Engineer: The target, anaphase-promoting complex subunit 10 from Platyhelminthes, ends in an arginine that lies against the first strand of a 66-residue minibinder.

The target is MATTLETVTSADITEKEREGKVCDVSDRAVWCLSSCKSNHGINELLNESLDTYWQSDGPQPHTVTVQFPQKTIISEICLYNDYKVDESYTPSRIAIRVGNHVGDLVELTEVELHEPSGWSVLPLRWPNGAPVSLFTLQLRILANHQNGRDTHLRAIRLFAPLVRSGLDAALNQALFTTLEARRYTTIR

The starting binder is SNEFILNGLEFPYRIIIKDDVLYLEVFDEYGRPHIGDLFQLSDDEYLADLPDSFGIIYPLFLRREN

Analyst: Every structure and outcome here is a computer prediction, not a measurement.

Engineer: Binder Leu6 touches target Ala170, Leu171 and Thr185, Glu29 meets target Ser165 and Gly166, and Tyr46 rests on target Ile187. Is binding diminished in the Leu6Glu/Glu29Asp/Tyr46Leu variant?

Analyst: Yes, predicted binding is diminished, with no reliable pose. Losing the ring against Ile187 may contribute, but no change is isolated.

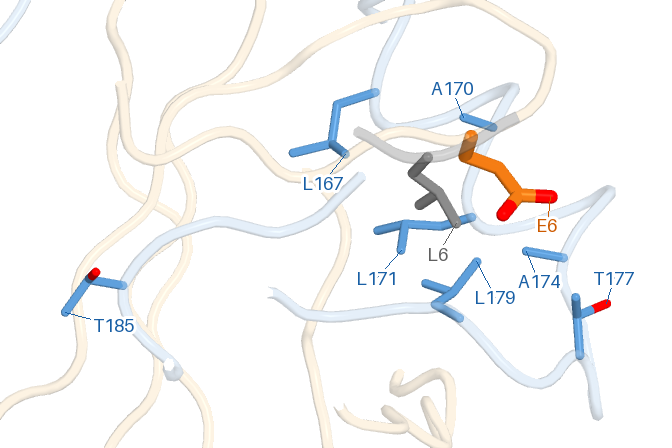
Leu6Glu near target Ala170, Leu171 and Thr185, with the old side chain gray, the new orange and target residues blue. Dashes in these pictures mark polar contacts in a single prediction; the discussion ignores those that don't recur across predictions.

Engineer: Binder Val21 has no lasting target contact, while Glu29 hydrogen-bonds to the backbone of target Gly166. Can you tell me whether Val21Lys/Glu29Asp damages the interface?

Analyst: No, predicted binding holds about level. Asp29 adds a backbone bond to target Leu167, without evident net benefit. The starting design remains the baseline.

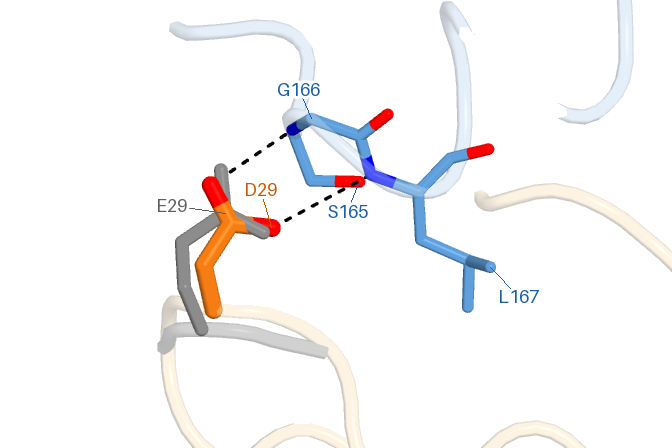
Glu29Asp overlaid beside target Ser165, Gly166 and Leu167.

Engineer: Binder Leu22 lacks steady target contacts, Glu29 meets target Gly166, and Ser53 hydrogen-bonds to target Asp168. Does Leu22Gln/Glu29Asp/Ser53Ala make association less stable?

Analyst: No, modelled association becomes far more stable, making this the baseline. Asp29 bonds to the backbone of target Gly166 and Leu167, Ala53 keeps a backbone bond to Asp168, and binder Arg32 gains a salt bridge there. Removing the serine hydroxyl may free Asp168 for that pairing, though credit cannot be divided.

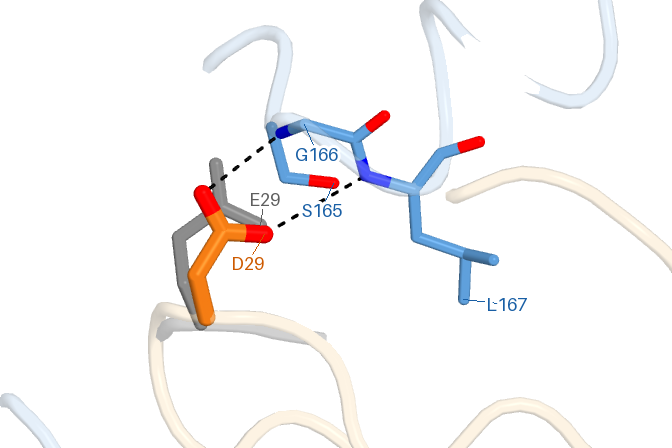
Glu29Asp beside target Ser165, Gly166 and Leu167.

Engineer: Binder Ser1 touches target Arg188, Glu3 salt-bridges it, and Phe54 lies on target Leu162, Val163 and Arg164. Is the interaction likely to be reinforced by Ser1Asp/Glu3Leu/Phe54Tyr?

Analyst: No, it is predicted to be greatly undermined. Asp1 only grazes Arg188, and Leu3 keeps the backbone bond without the salt bridge. Tyr54 bonds to Arg164's backbone but leaves Leu162 and Val163. Lost charge pairing and nonpolar packing may both matter.

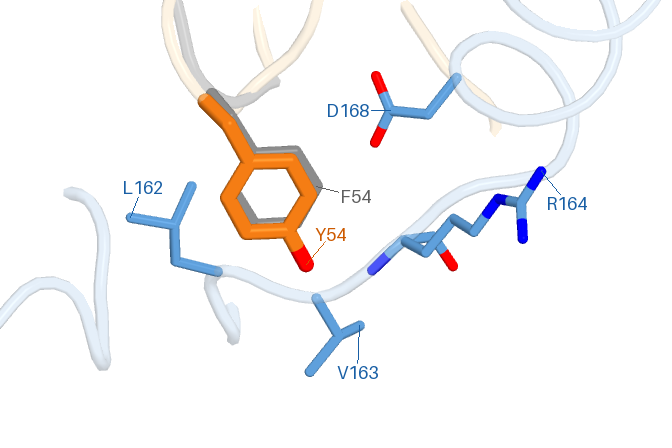
Phe54Tyr beside target Leu162, Val163 and Arg164.

Engineer: Binder Leu6 touches target Ala170 and Leu171, and Arg14 grazes target Pro69. Would Leu6Glu/Arg14Glu be considered affinity-maturing?

Analyst: Yes, it matures predicted affinity and becomes the baseline. Glu6 salt-bridges target Arg183 and hydrogen-bonds to target Thr185, Glu14 has no steady partner, and binder Glu65 gains a bridge to target Arg188. Polar partners plausibly accommodate a carboxylate here, although Leu6Glu also appears in the earlier losing combination, so context matters.

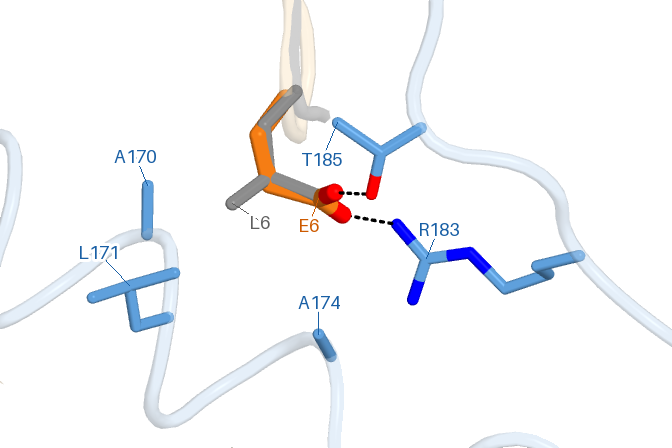
Leu6Glu beside target Ala170, Arg183 and Thr185.

Engineer: Binder Glu3 pairs with target Arg188 through backbone and charge, while Asp52 sits against like-charged target Asp168. Is binding diminished in Glu3Pro/Asp52Leu?

Analyst: Yes, predicted binding drops sharply, leaving no dependable pose. Proline lacks an amide hydrogen and may break the strand pairing, outweighing any relief of repulsion.

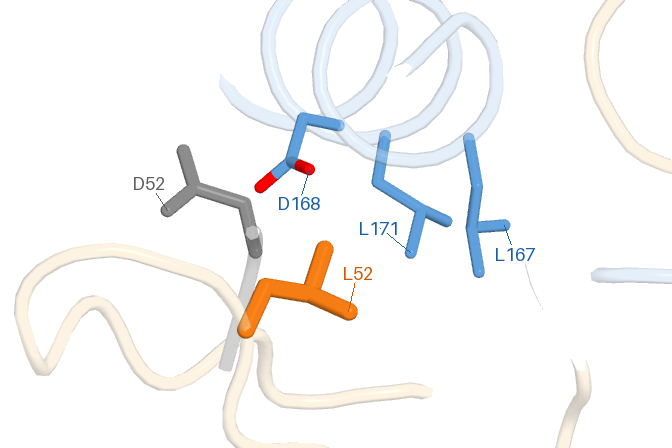
Asp52Leu near target Leu167, Asp168 and Leu171.

Engineer: Binder Tyr58 and Leu60 cover target Leu171, and Phe61 touches target Arg182 and Tyr184. Does Tyr58Leu/Leu60Lys/Phe61Ser damage the interface?

Analyst: Yes, binding is expected to suffer badly, and the binder's placement becomes uncertain. Smaller or charged side chains probably cover this nonpolar patch poorly.

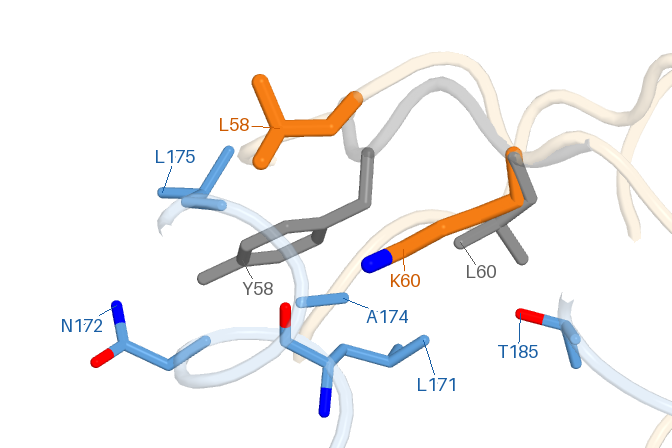
Tyr58Leu/Leu60Lys overlaid near target Leu171, Asn172 and Leu175.

Engineer: Binder Leu9 skims target Gly166, Tyr30 pairs with target Ile73, and Arg32 bridges to target Asp168. Does Leu9Gly/Tyr30Ser/Arg32Ile make association less stable?

Analyst: Yes, much less stable in the prediction, with no trustworthy contacts. Serine lacks the ring's packing surface, isoleucine cannot form the bridge, and glycine may loosen its strand. Any could contribute.

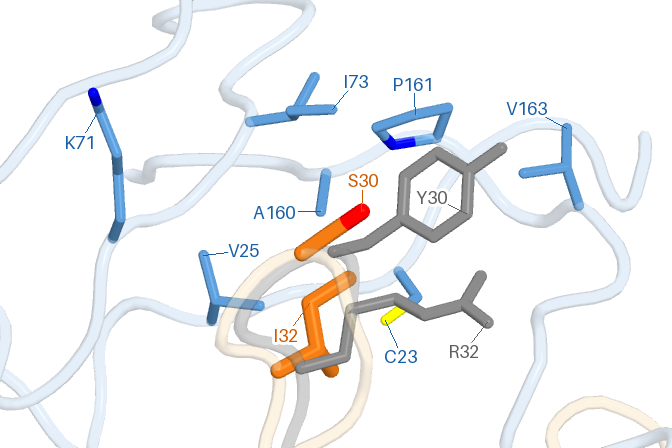
Tyr30Ser/Arg32Ile overlaid near target Ile73, Pro161 and Val163.

Engineer: Binder Glu25 salt-bridges target Arg28, while Asp29 and Ala53 bond along target Gly166 to Asp168. Is the interaction reinforced by Glu25Lys/Asp29Glu/Ala53Ser?

Analyst: No, the modelled interaction is severely undermined, without a clear pose. Lysine may repel Arg28, but two adopted changes are also reversed.

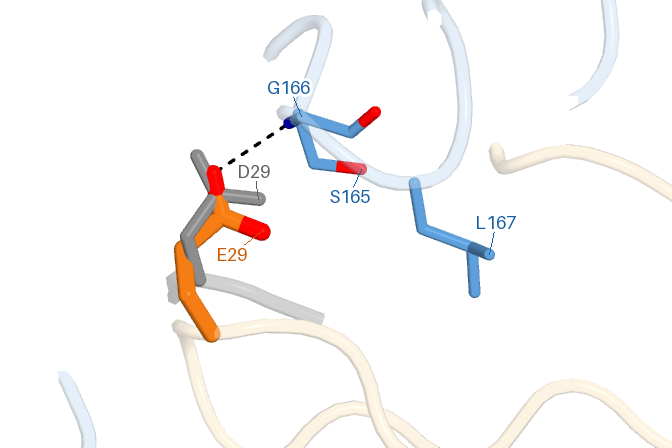
Asp29Glu near target Ser165, Gly166 and Leu167.

Engineer: Binder Leu60 contacts target Leu171, and Phe61 lies against target Arg182 and Tyr184. Would Leu60Asn/Phe61Leu mature affinity?

Analyst: No, it erodes computed affinity heavily, and no convincing complex emerges. Even with binder Tyr58 intact, this strand seems to need a nonpolar residue at 60, a ring at 61, or both.

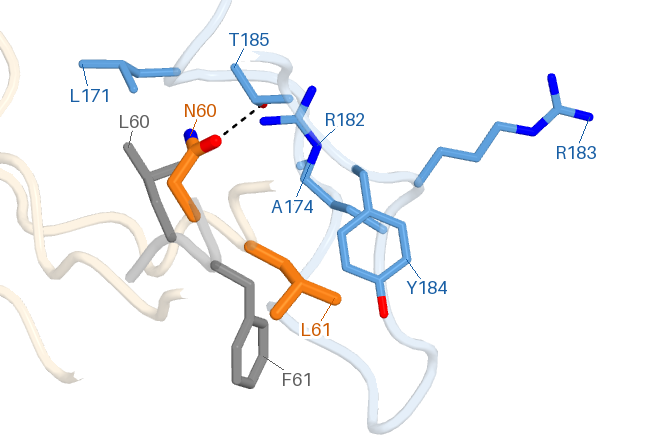
Leu60Asn/Phe61Leu near target Leu171, Arg182 and Tyr184.

Engineer: Binder Leu9 brushes target Gly166 and Ala170, and Glu10 salt-bridges target Arg188. Is binding diminished in Leu9Tyr/Glu10Gln?

Analyst: Yes, predicted binding is diminished. Tyr9 finds no lasting contact, and Gln10 scarcely reaches Arg188. Neutralizing a partner of that arginine is a plausible cause.

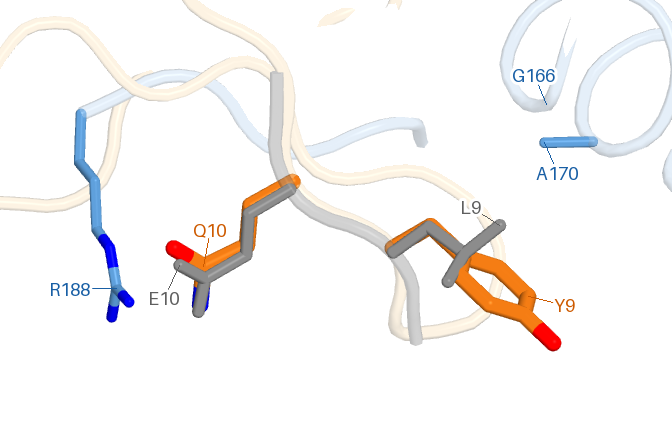
Leu9Tyr/Glu10Gln near target Gly166, Ala170 and Arg188.

Engineer: Binder Glu3 bridges to target Arg188, Phe11 covers target Gly166 and Leu167, and Tyr58 spans target Leu171, Asn172 and Leu175. Can you tell whether Glu3Gln/Phe11Ile/Tyr58His damages the interface?

Analyst: Yes, modelled binding suffers greatly, with no assured placement. The cost may combine a lost charge with poorer packing along the target's helix.

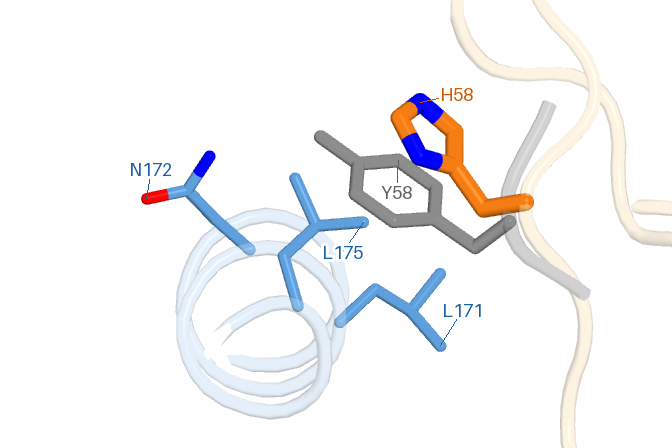
Tyr58His overlaid near target Leu171, Asn172 and Leu175.

Engineer: Binder Phe11 rests on target Gly166 and Leu167, and Arg64 on target Ile187. Does Phe11Met/Arg64Lys destabilize association?

Analyst: Yes, predicted association is far less stable, and its geometry is unresolved. Nonpolar character and charge are preserved, so the flat shape of the ring or guanidinium group may matter.

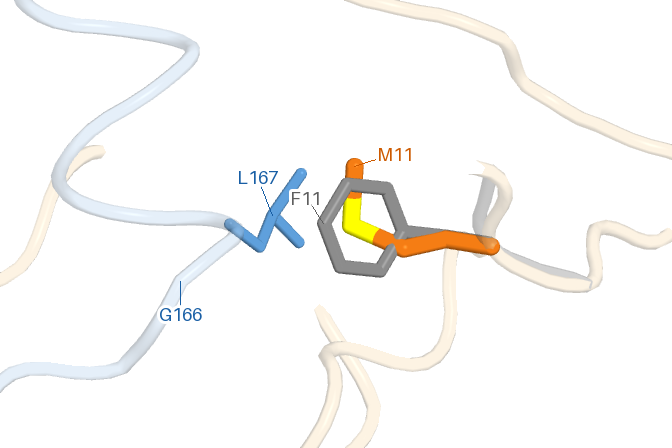
Phe11Met overlaid near target Gly166 and Leu167.

Engineer: Binder Ile5 pairs with target Thr186 and touches target Arg188, while Asp29 and Ala53 hold target Gly166 to Asp168. Is the interaction reinforced by Ile5Asn/Asp29Glu/Ala53Ser?

Analyst: No, it is predicted to be strongly undermined, with no credible pose. Asparagine suits strands less than isoleucine does. However, both designs carrying these two reversions fare badly, so the reversions may be responsible.

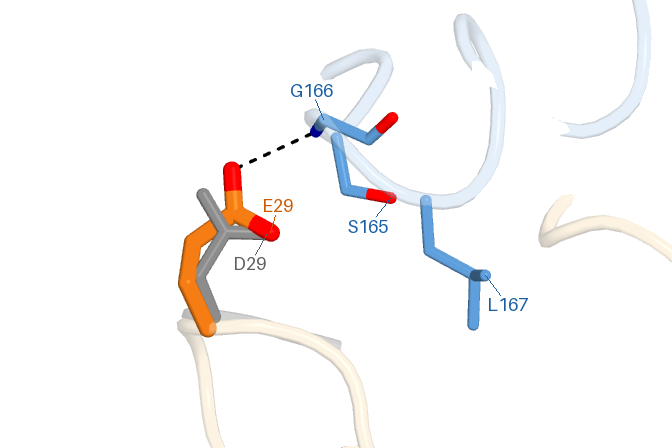
Asp29Glu beside target Ser165, Gly166 and Leu167.

Engineer: Binder Ser1 and Glu45 graze target Arg188 and Tyr184 respectively. Binder Arg32 bonds to the backbone of target Pro161 and Val163 and bridges to Asp168. Would Ser1Asp/Arg32Glu/Glu45Ser mature affinity?

Analyst: No, expected affinity erodes steeply, and new contacts cannot be trusted. Glutamate cannot donate those hydrogen bonds and may repel Asp168, making it the likeliest suspect.

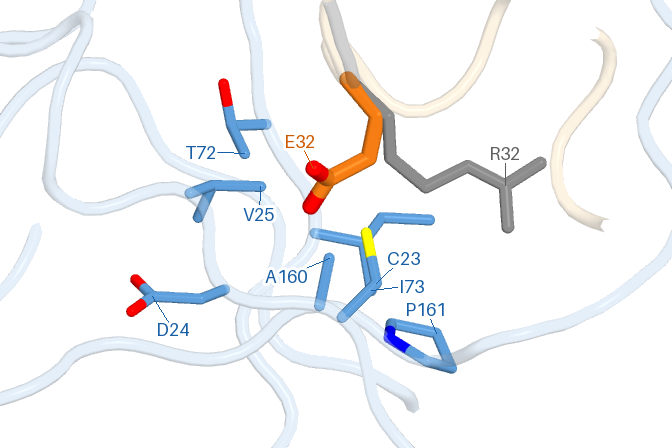
Arg32Glu overlaid near target Cys23, Ala160 and Pro161.

Engineer: Binder Arg32 also touches target Cys23 and Ala160, and Glu65 salt-bridges target Arg188. Is binding diminished in Arg32Trp/Glu65Asp?

Analyst: Yes, predicted binding is greatly diminished, without a settled pose. Tryptophan probably cannot reproduce arginine's polar network, and the shorter aspartate may fall short of Arg188.

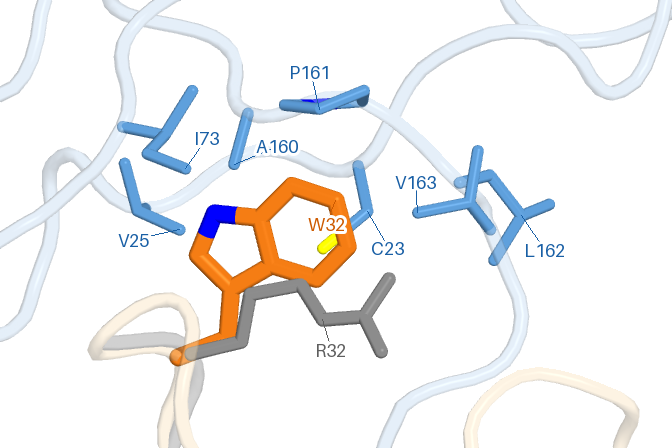
Arg32Trp overlaid near target Cys23, Pro161 and Val163.

Engineer: Binder Leu62 touches target Thr185, Arg63 pairs with the backbone of target Thr185 and Ile187, and Glu65 bridges to target Arg188. Does Leu62Gln/Arg63Phe/Glu65Arg damage the interface?

Analyst: Yes, computed binding suffers severely, and no reliable arrangement remains. Arg65 may repel Arg188, while the other changes could disturb the paired strand.

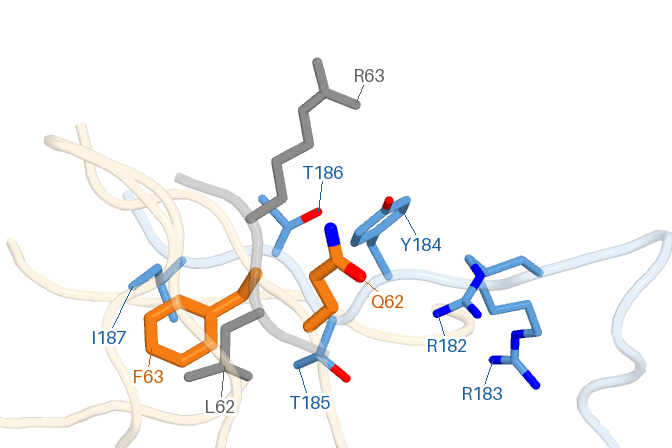
Leu62Gln/Arg63Phe overlaid near target Tyr184, Thr185 and Ile187.

Engineer: Which design is best overall?

Analyst: Leu6Glu/Arg14Glu/Leu22Gln/Glu29Asp/Ser53Ala, which has a confidently modelled interface and far better predicted binding than the start.

Its sequence is SNEFIENGLEFPYEIIIKDDVQYLEVFDDYGRPHIGDLFQLSDDEYLADLPDAFGIIYPLFLRREN

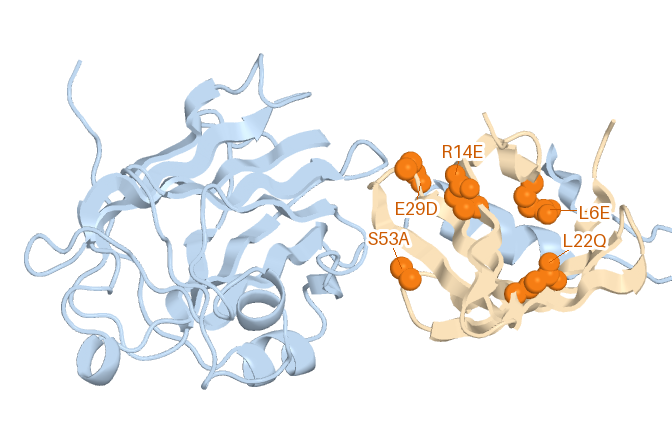
The final complex, with the target pale blue, the binder pale orange and changed side chains as orange spheres.

Engineer: What does this target want from a binder?

Analyst: The predictions favor two binder strands pairing with the target's tail, Thr185 to Arg188. Binder glutamates at 3, 10 and 65 surround that last arginine, and another at 6 reaches target Arg183.

Along the target's helix, they favor rings at binder 11 and 58 and leucine at 60, with Tyr30, Phe54 and Phe61 covering target loops. Binder Asp29 meets the backbone at the helix's start, while Arg32 and the backbone of a small Ala53 engage target Asp168.

They disfavor removing or reversing those charges, trimming the rings, making position 60 polar, or putting proline in a paired strand. Since every design combines changes, each single-position preference remains an inference.